Scientist: The target is a MerR family transcriptional regulator from Gammaproteobacteria.

Target sequence: MNAETQTTHTISDLARDFDITTRTIRFYEEAGLLEPRREGQQRIYTDADRVKLKLILRGKRLGFSLAESRDIIEMYDPSSGNERQLNALLSKIRERREQLNDQMRELQLMQVELDEAEQRCLDAMNH

Starting minibinder: SDAELEAGTREFYRLLRQAIRNNREEYERFRRATRGSSDRAEIRAAAASFIMVLLSVVHHEGDQMSDVAFDLFMNLARAIRDRYIR

Folding the sequences together gives this model.
Amino acid sequence: MNAETQTTHTISDLARDFDITTRTIRFYEEAGLLEPRREGQQRIYTDADRVKLKLILRGKRLGFSLAESRDIIEMYDPSSGNERQLNALLSKIRERREQLNDQMRELQLMQVELDEAEQRCLDAMNH
Amino acid sequence: SDAELEAGTREFYRLLRQAIRNNREEYERFRRATRGSSDRAEIRAAAASFIMVLLSVVHHEGDQMSDVAFDLFMNLARAIRDRYIR
Repeated sequence: MNAETQTTHTISDLARDFDITTRTIRFYEEAGLLEPRREGQQRIYTDADRVKLKLILRGKRLGFSLAESRDIIEMYDPSSGNERQLNALLSKIRERREQLNDQMRELQLMQVELDEAEQRCLDAMNH
Repeated sequence: SDAELEAGTREFYRLLRQAIRNNREEYERFRRATRGSSDRAEIRAAAASFIMVLLSVVHHEGDQMSDVAFDLFMNLARAIRDRYIR
């Protein structure tokens, strides 16, 4: 028996897989970032919808606005072939990456300072 | 649960005030456009921009937000959309 990959997902499947609430997934549907098919009262998500949700959540973690996340998802749709739009989105992604690199450098310096402060405290407690 | 409603309403206003402070230009544009402008395109653009401020609060805070506050943000966004965009 050949293994078959799951090509559709329920809202519960996605909530479990990404460790988020179904309320959050419904929010993204209402915000227009996800468009699941309806079968009665049940929402059916494809693998493409799952990729969109993954991109939304990754962007959230990186500090992208909701509008920026929508732009990234729109680029993932095959109908968005405008080179000017794609270049603008690419520029925004690069800018955000540079900001994150700067923040990472700052955090690394802070970690060194905290390590040194911790060691001074340990030395003062003696022994 | 009156306590949940009261706490969630306080949470909503706290987050809303913070969002307005952080997005002053969008808020002032919305208030100006809806107060007296007859430019329909500007009213829609200003409303859409402020709706995005509200939805961005839910995007960033929604997993930790109470159900009451969540519903208040979504209801406010829907009310603005229904009044000024549709």

Every structure and binding outcome here is computed, and none is measured.

In the first trial, does the binder swap F70E enhance binding?

Colleague: No, predicted binding is greatly diminished. The binder's F70, in helix 4, rests against target R23 and F27, and with glutamate no reliable complex emerges. A charged carboxylate is probably a poor substitute for that flat ring.

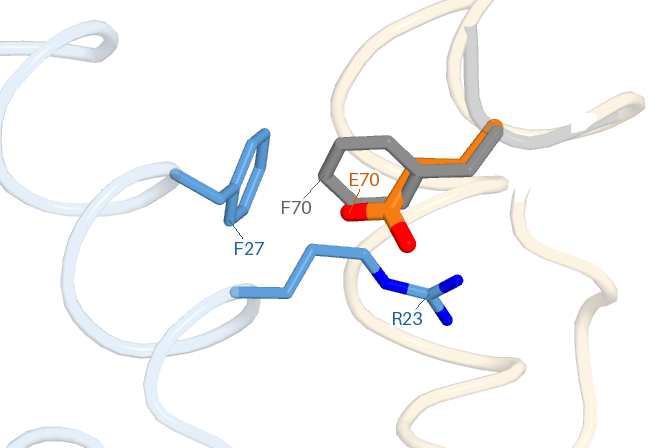
F70E beside target R23 and F27, with the old side chain gray, the new one orange and target residues blue. Only one of the repeated predictions is pictured each time, with dashes for its possible hydrogen bonds; a bond that most other predictions lack is treated as absent in the text.

Scientist: Is complex formation favoured or disfavoured by L55I?

Colleague: Strongly disfavoured, the prediction says. Binder L55, in helix 3, lies against target F27 and L66, while the isoleucine variant has no dependable placement. Both are hydrophobic, so branching next to the backbone may be the difficulty.

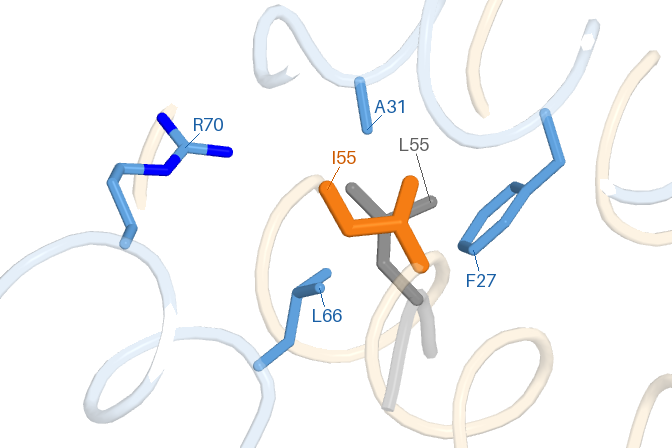
L55I with target F27, A31, L66 and R70.

Scientist: How does R81M rank against the baseline?

Colleague: Far below it in predicted binding. Binder R81, in helix 4, only grazes target E30, yet methionine leaves the binding mode uncertain. So slight a contact doesn't explain the loss.

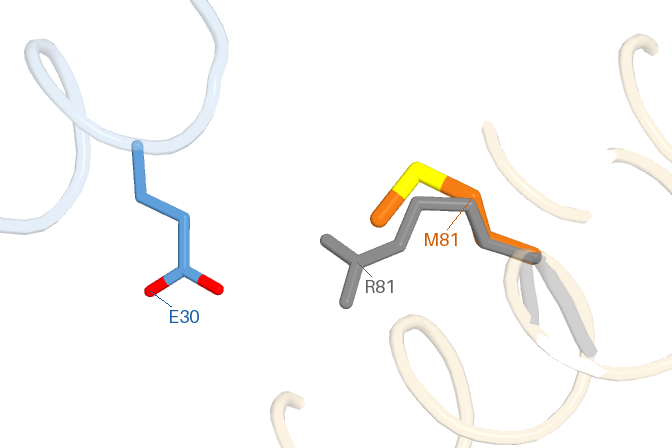
R81M with target E30.

Scientist: What happens to predicted affinity with H60F?

Colleague: It rises, and this variant becomes the baseline. In helix 3, the binder's histidine merely brushes target K60, G63, F64 and S65. Phenylalanine settles against the target's G63, F64 and S65 loop, which a larger, less polar ring probably covers better.

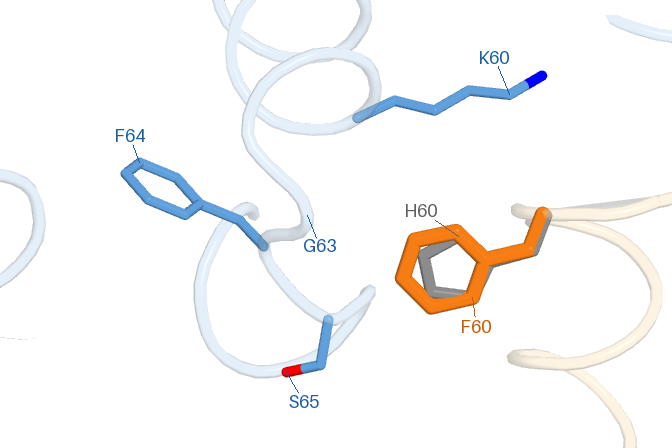
H60F with target K60, G63, F64 and S65.

Scientist: Does L55V enhance binding?

Colleague: No, modelled binding is diminished. In this baseline, binder L55 contacts target F27. Valine touches both target F27 and L66, but binder F60 loses target S65 and binder M74 loses target E30. The shorter, branched side chain may shift how the helices sit.

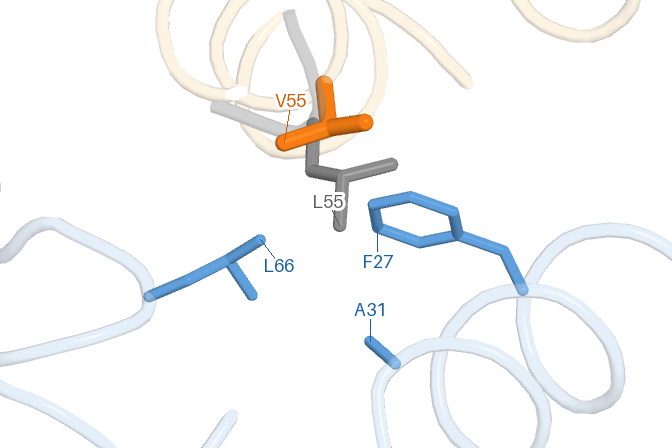
L55V with target F27, A31 and L66.

Scientist: Does F70M favour or disfavour the complex?

Colleague: It heavily disfavours the predicted complex. Methionine keeps the contact with target R23 but loses target F27. Hydrophobicity alone seems insufficient here, perhaps because a flexible chain lacks a ring's flat, rigid face.

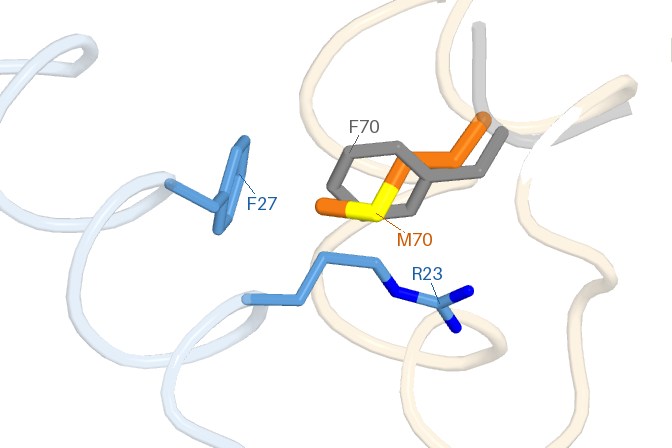
F70M with target R23 and F27.

Scientist: Where does D63E rank?

Colleague: Above the baseline in computed binding, so it is carried forward with H60F. The aspartate in binder helix 3 hydrogen bonds to target T24 and forms a salt bridge with target K60. Glutamate gives up that bridge, keeps the T24 bond, rests against target I20 and T21, and hydrogen bonds to T21's backbone and side chain. Its extra methylene probably brings that loop within reach.

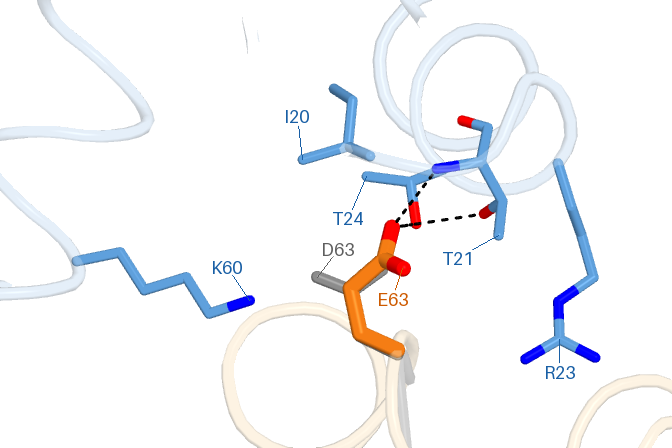
D63E with target I20, T21, R23, T24 and K60.

Scientist: How does predicted affinity change with F70E on this new baseline?

Colleague: It falls steeply again. Without the ring against target R23 and F27, no convincing arrangement appears. The gains in binder helix 3 apparently cannot compensate.

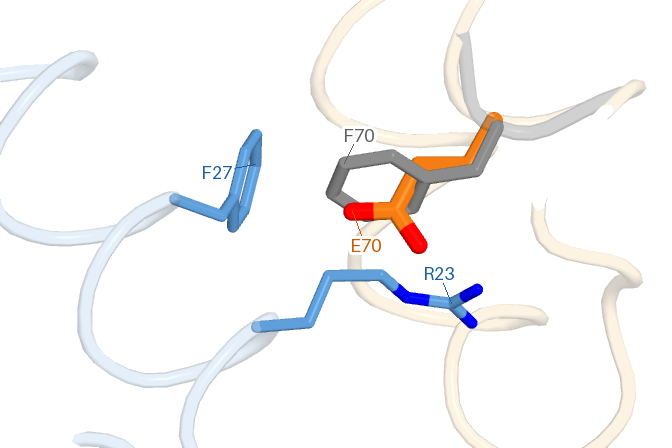
F70E with target R23 and F27.

Scientist: Is binding enhanced by S66Y together with F70R?

Colleague: No, it is expected to be much weaker. Binder S66, in a loop, only skims target R23, while binder F70 meets both R23 and F27. The variant cannot be placed reliably. Arginine might repel target R23, but this trial doesn't separate the swaps.

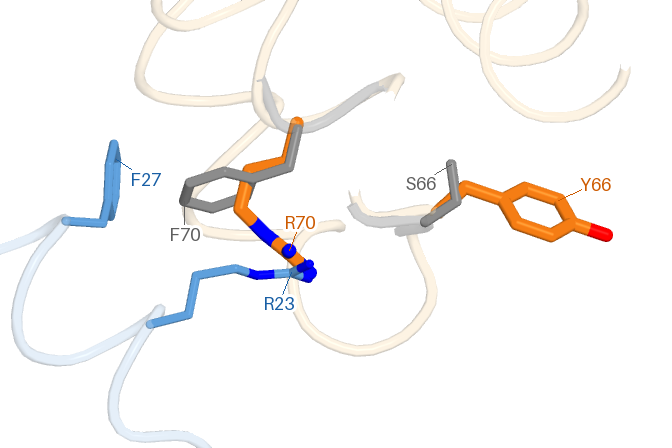
S66Y and F70R with target R23 and F27.

Scientist: Is complex formation favoured by H59L?

Colleague: It is predicted to be strongly disfavoured. Binder H59, in helix 3, nestles among target F27, Y28, K60, S65 and L66. It hydrogen bonds to target Y28 and the backbone of F64, and has a backbone hydrogen bond with K60. Leucine gives no trustworthy complex, plausibly because its side chain cannot satisfy the polar groups there.

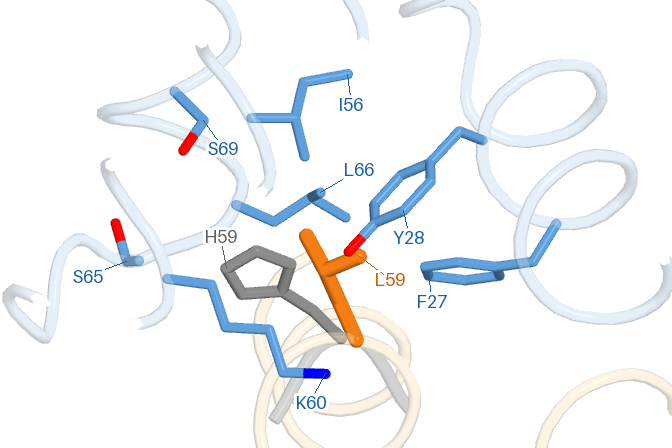
H59L with target F27, Y28, I56, K60, S65, L66 and S69.

Scientist: How does S38R with F70Y rank?

Colleague: About level in predicted binding, so the baseline stays. Binder position 38, in a loop, makes no lasting target contact with either side chain. Tyrosine at 70 lies against target R23 and F27 as phenylalanine does, suggesting that the site accepts a ring with an added hydroxyl.

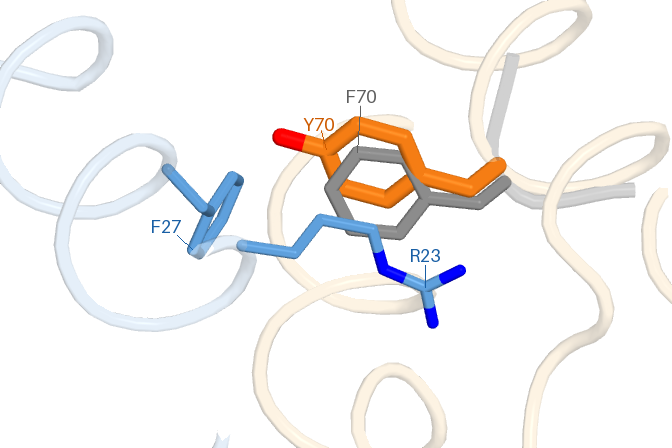
F70Y with target R23 and F27.

Scientist: Describe the change in predicted affinity from M65E.

Colleague: It drops sharply. Binder M65, in the loop between helices 3 and 4, makes a backbone hydrogen bond to target R23, and the variant's docking is unresolved. Glutamate has the same backbone, so that bond alone doesn't explain it. A charge here might disturb the loop's shape.

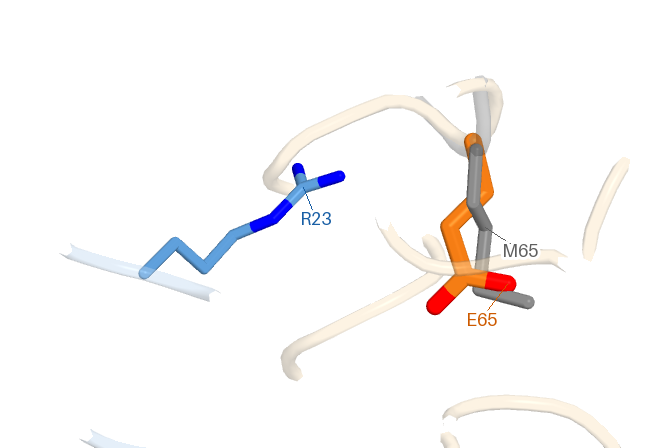
M65E with target R23.

Scientist: Do H59Y and M74R together enhance binding?

Colleague: No, computed binding is greatly diminished. Tyrosine stays among target F27, K60, S65 and L66, hydrogen bonding to S69 and the backbones of K60 and F64, but loses Y28. In helix 4, binder M74 touches target F27 and E30, whereas arginine keeps only E30, adding a salt bridge. Binder M52 also loses target A67, and binder F60 loses target G63 and F64. The bulkier residues may displace the interface, though neither can be blamed alone.

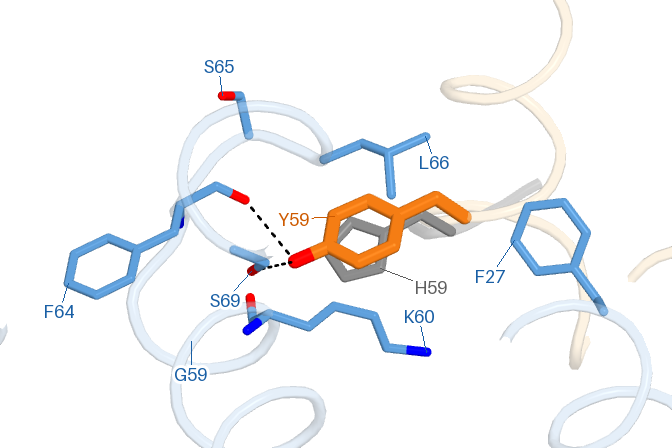
H59Y with target F27, G59, K60, F64, S65, L66 and S69.

Scientist: Is the complex favoured or disfavoured by V58Q with E63K?

Colleague: Heavily disfavoured in the prediction. Binder V58, in helix 3, leans on target F27, and binder E63 hydrogen bonds to target T21 and T24. The variant finds no clear seat. Either a polar amide beside the ring or a lysine unable to accept hydrogen bonds could be responsible.

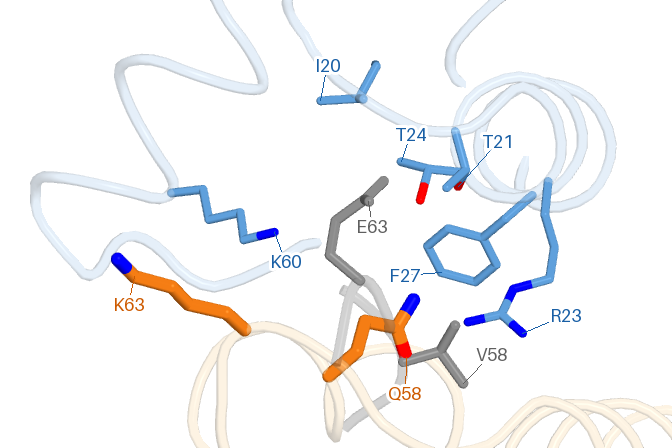
V58Q and E63K with target I20, T21, R23, T24, F27 and K60.

Scientist: Where does H59I stand against the baseline?

Colleague: Far below it in modelled binding. Isoleucine cannot reproduce histidine's hydrogen bonds to target Y28 and F64, and no credible placement results. As with leucine, hydrophobic bulk seems inadequate for this partly polar pocket.

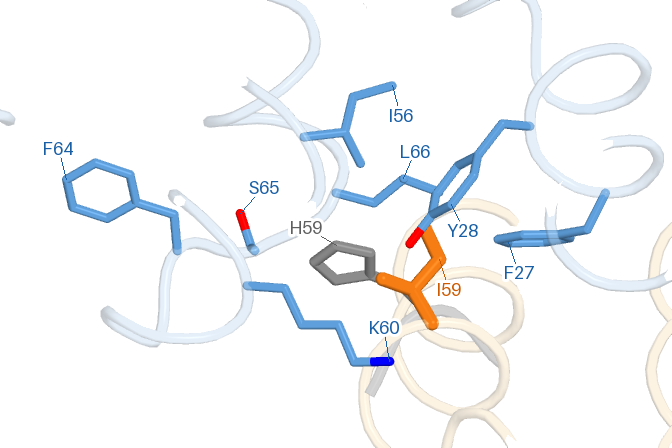
H59I with target F27, Y28, I56, K60, F64, S65 and L66.

Scientist: What do M52E and S56N together do to predicted affinity?

Colleague: It rises, and both helix 3 swaps join the baseline. Binder position 52 trades methionine's contact with target L66 and A67 for a salt bridge to target R70. At binder position 56, serine hardly reaches target L66, while asparagine rests against it and hydrogen bonds to its backbone. Either change or both may supply the gain.

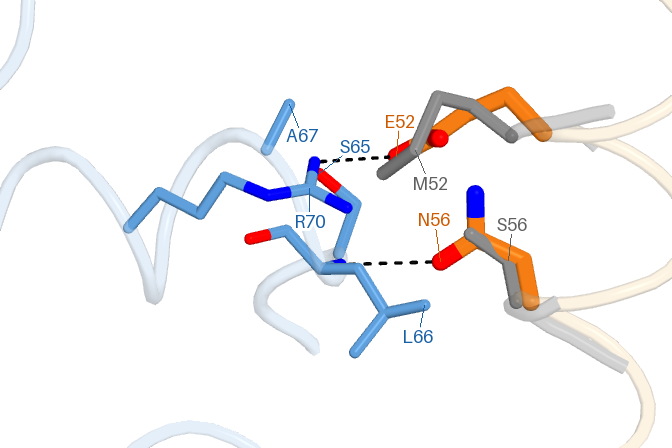
M52E and S56N with target S65, L66, A67 and R70.

Scientist: Is binding enhanced by E52D?

Colleague: No, predicted binding is essentially unaltered, and binder E52 stays. The shorter aspartate loses the bridge to target R70 and has no persistent contact, which suggests that the bridge contributes little.

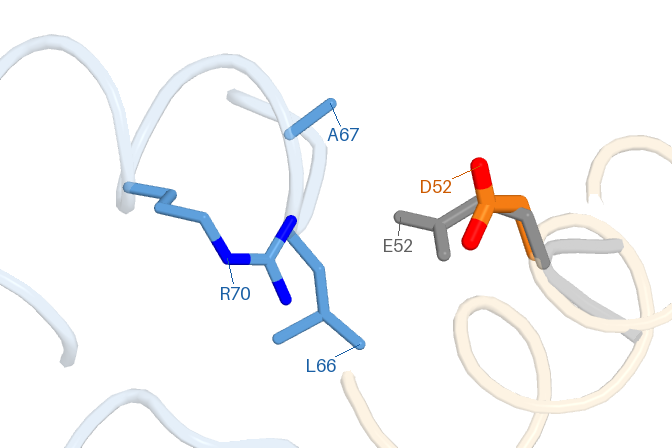
E52D with target L66, A67 and R70.

Scientist: Does N56D favour or disfavour complex formation?

Colleague: Neither, as modelled, so binder N56 stays. Aspartate leans on target S65 instead of L66 but keeps the hydrogen bond to L66's backbone. Both side chains offer an accepting oxygen, which may be what matters.

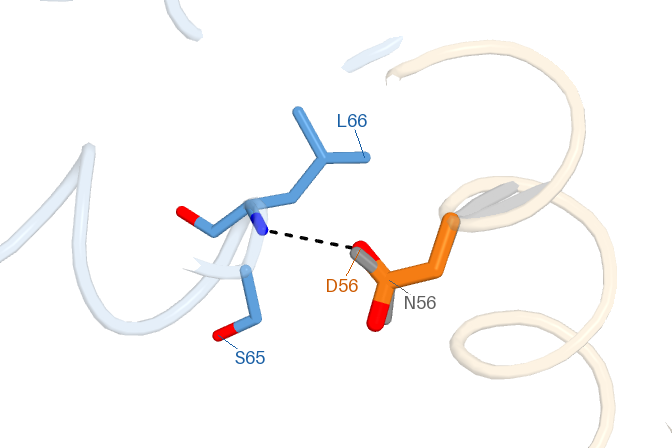
N56D with target S65 and L66.

Scientist: How does F70H rank?

Colleague: Level with the baseline in predicted binding, so binder F70 stays. Histidine contacts target R23 and loses target F27, just as methionine does, yet fares much better. A flat ring against R23 may therefore matter more than reaching F27.

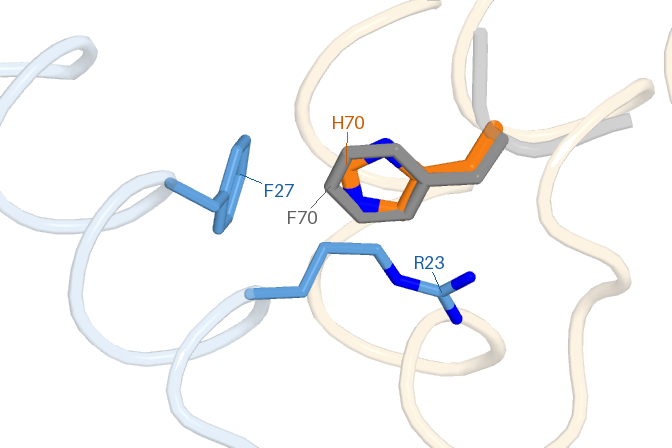
F70H with target R23 and F27.

Scientist: Which design is best overall?

Colleague: The one carrying M52E, S56N, H60F and D63E. Its predicted binding ranks far above the start's, and its interface is modelled with confidence.

Its sequence: SDAELEAGTREFYRLLRQAIRNNREEYERFRRATRGSSDRAEIRAAAASFIEVLLNVVHFEGEQMSDVAFDLFMNLARAIRDRYIR

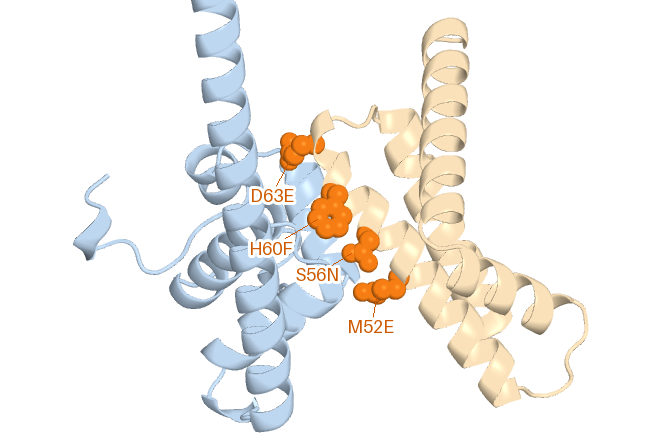
The final complex, with the target pale blue, the binder pale orange and side chains that differ from the start as orange spheres.

Scientist: What does this target want from a binder?

Colleague: The predictions favour hydrophobic contact around target F27, supplied by binder L55, V58, F70 and M74. Binder position 70 appears to need an aromatic ring, with phenylalanine, tyrosine and histidine faring alike. At binder position 59 they favour histidine, which combines a close fit with hydrogen bonds to target Y28 and F64.

Against the target's loops, they favour binder phenylalanine at 60 and glutamate at 63. They also favour binder E52 and N56 as a pair, with aspartate tolerated at either position. The best design holds target R23 through binder D67 and the backbones of G62 and M65, and pairs target E30 with binder R78, although no trial tests those salt bridges directly.

In the binder, the predictions argue against isoleucine or valine at 55, aliphatic residues at 59, glutamate at 65, and glutamate or methionine at 70. The pairs S66Y with F70R, H59Y with M74R, and V58Q with E63K also fare badly. They favour keeping binder R81 over methionine too, since a residue that scarcely meets the target is not always free to change.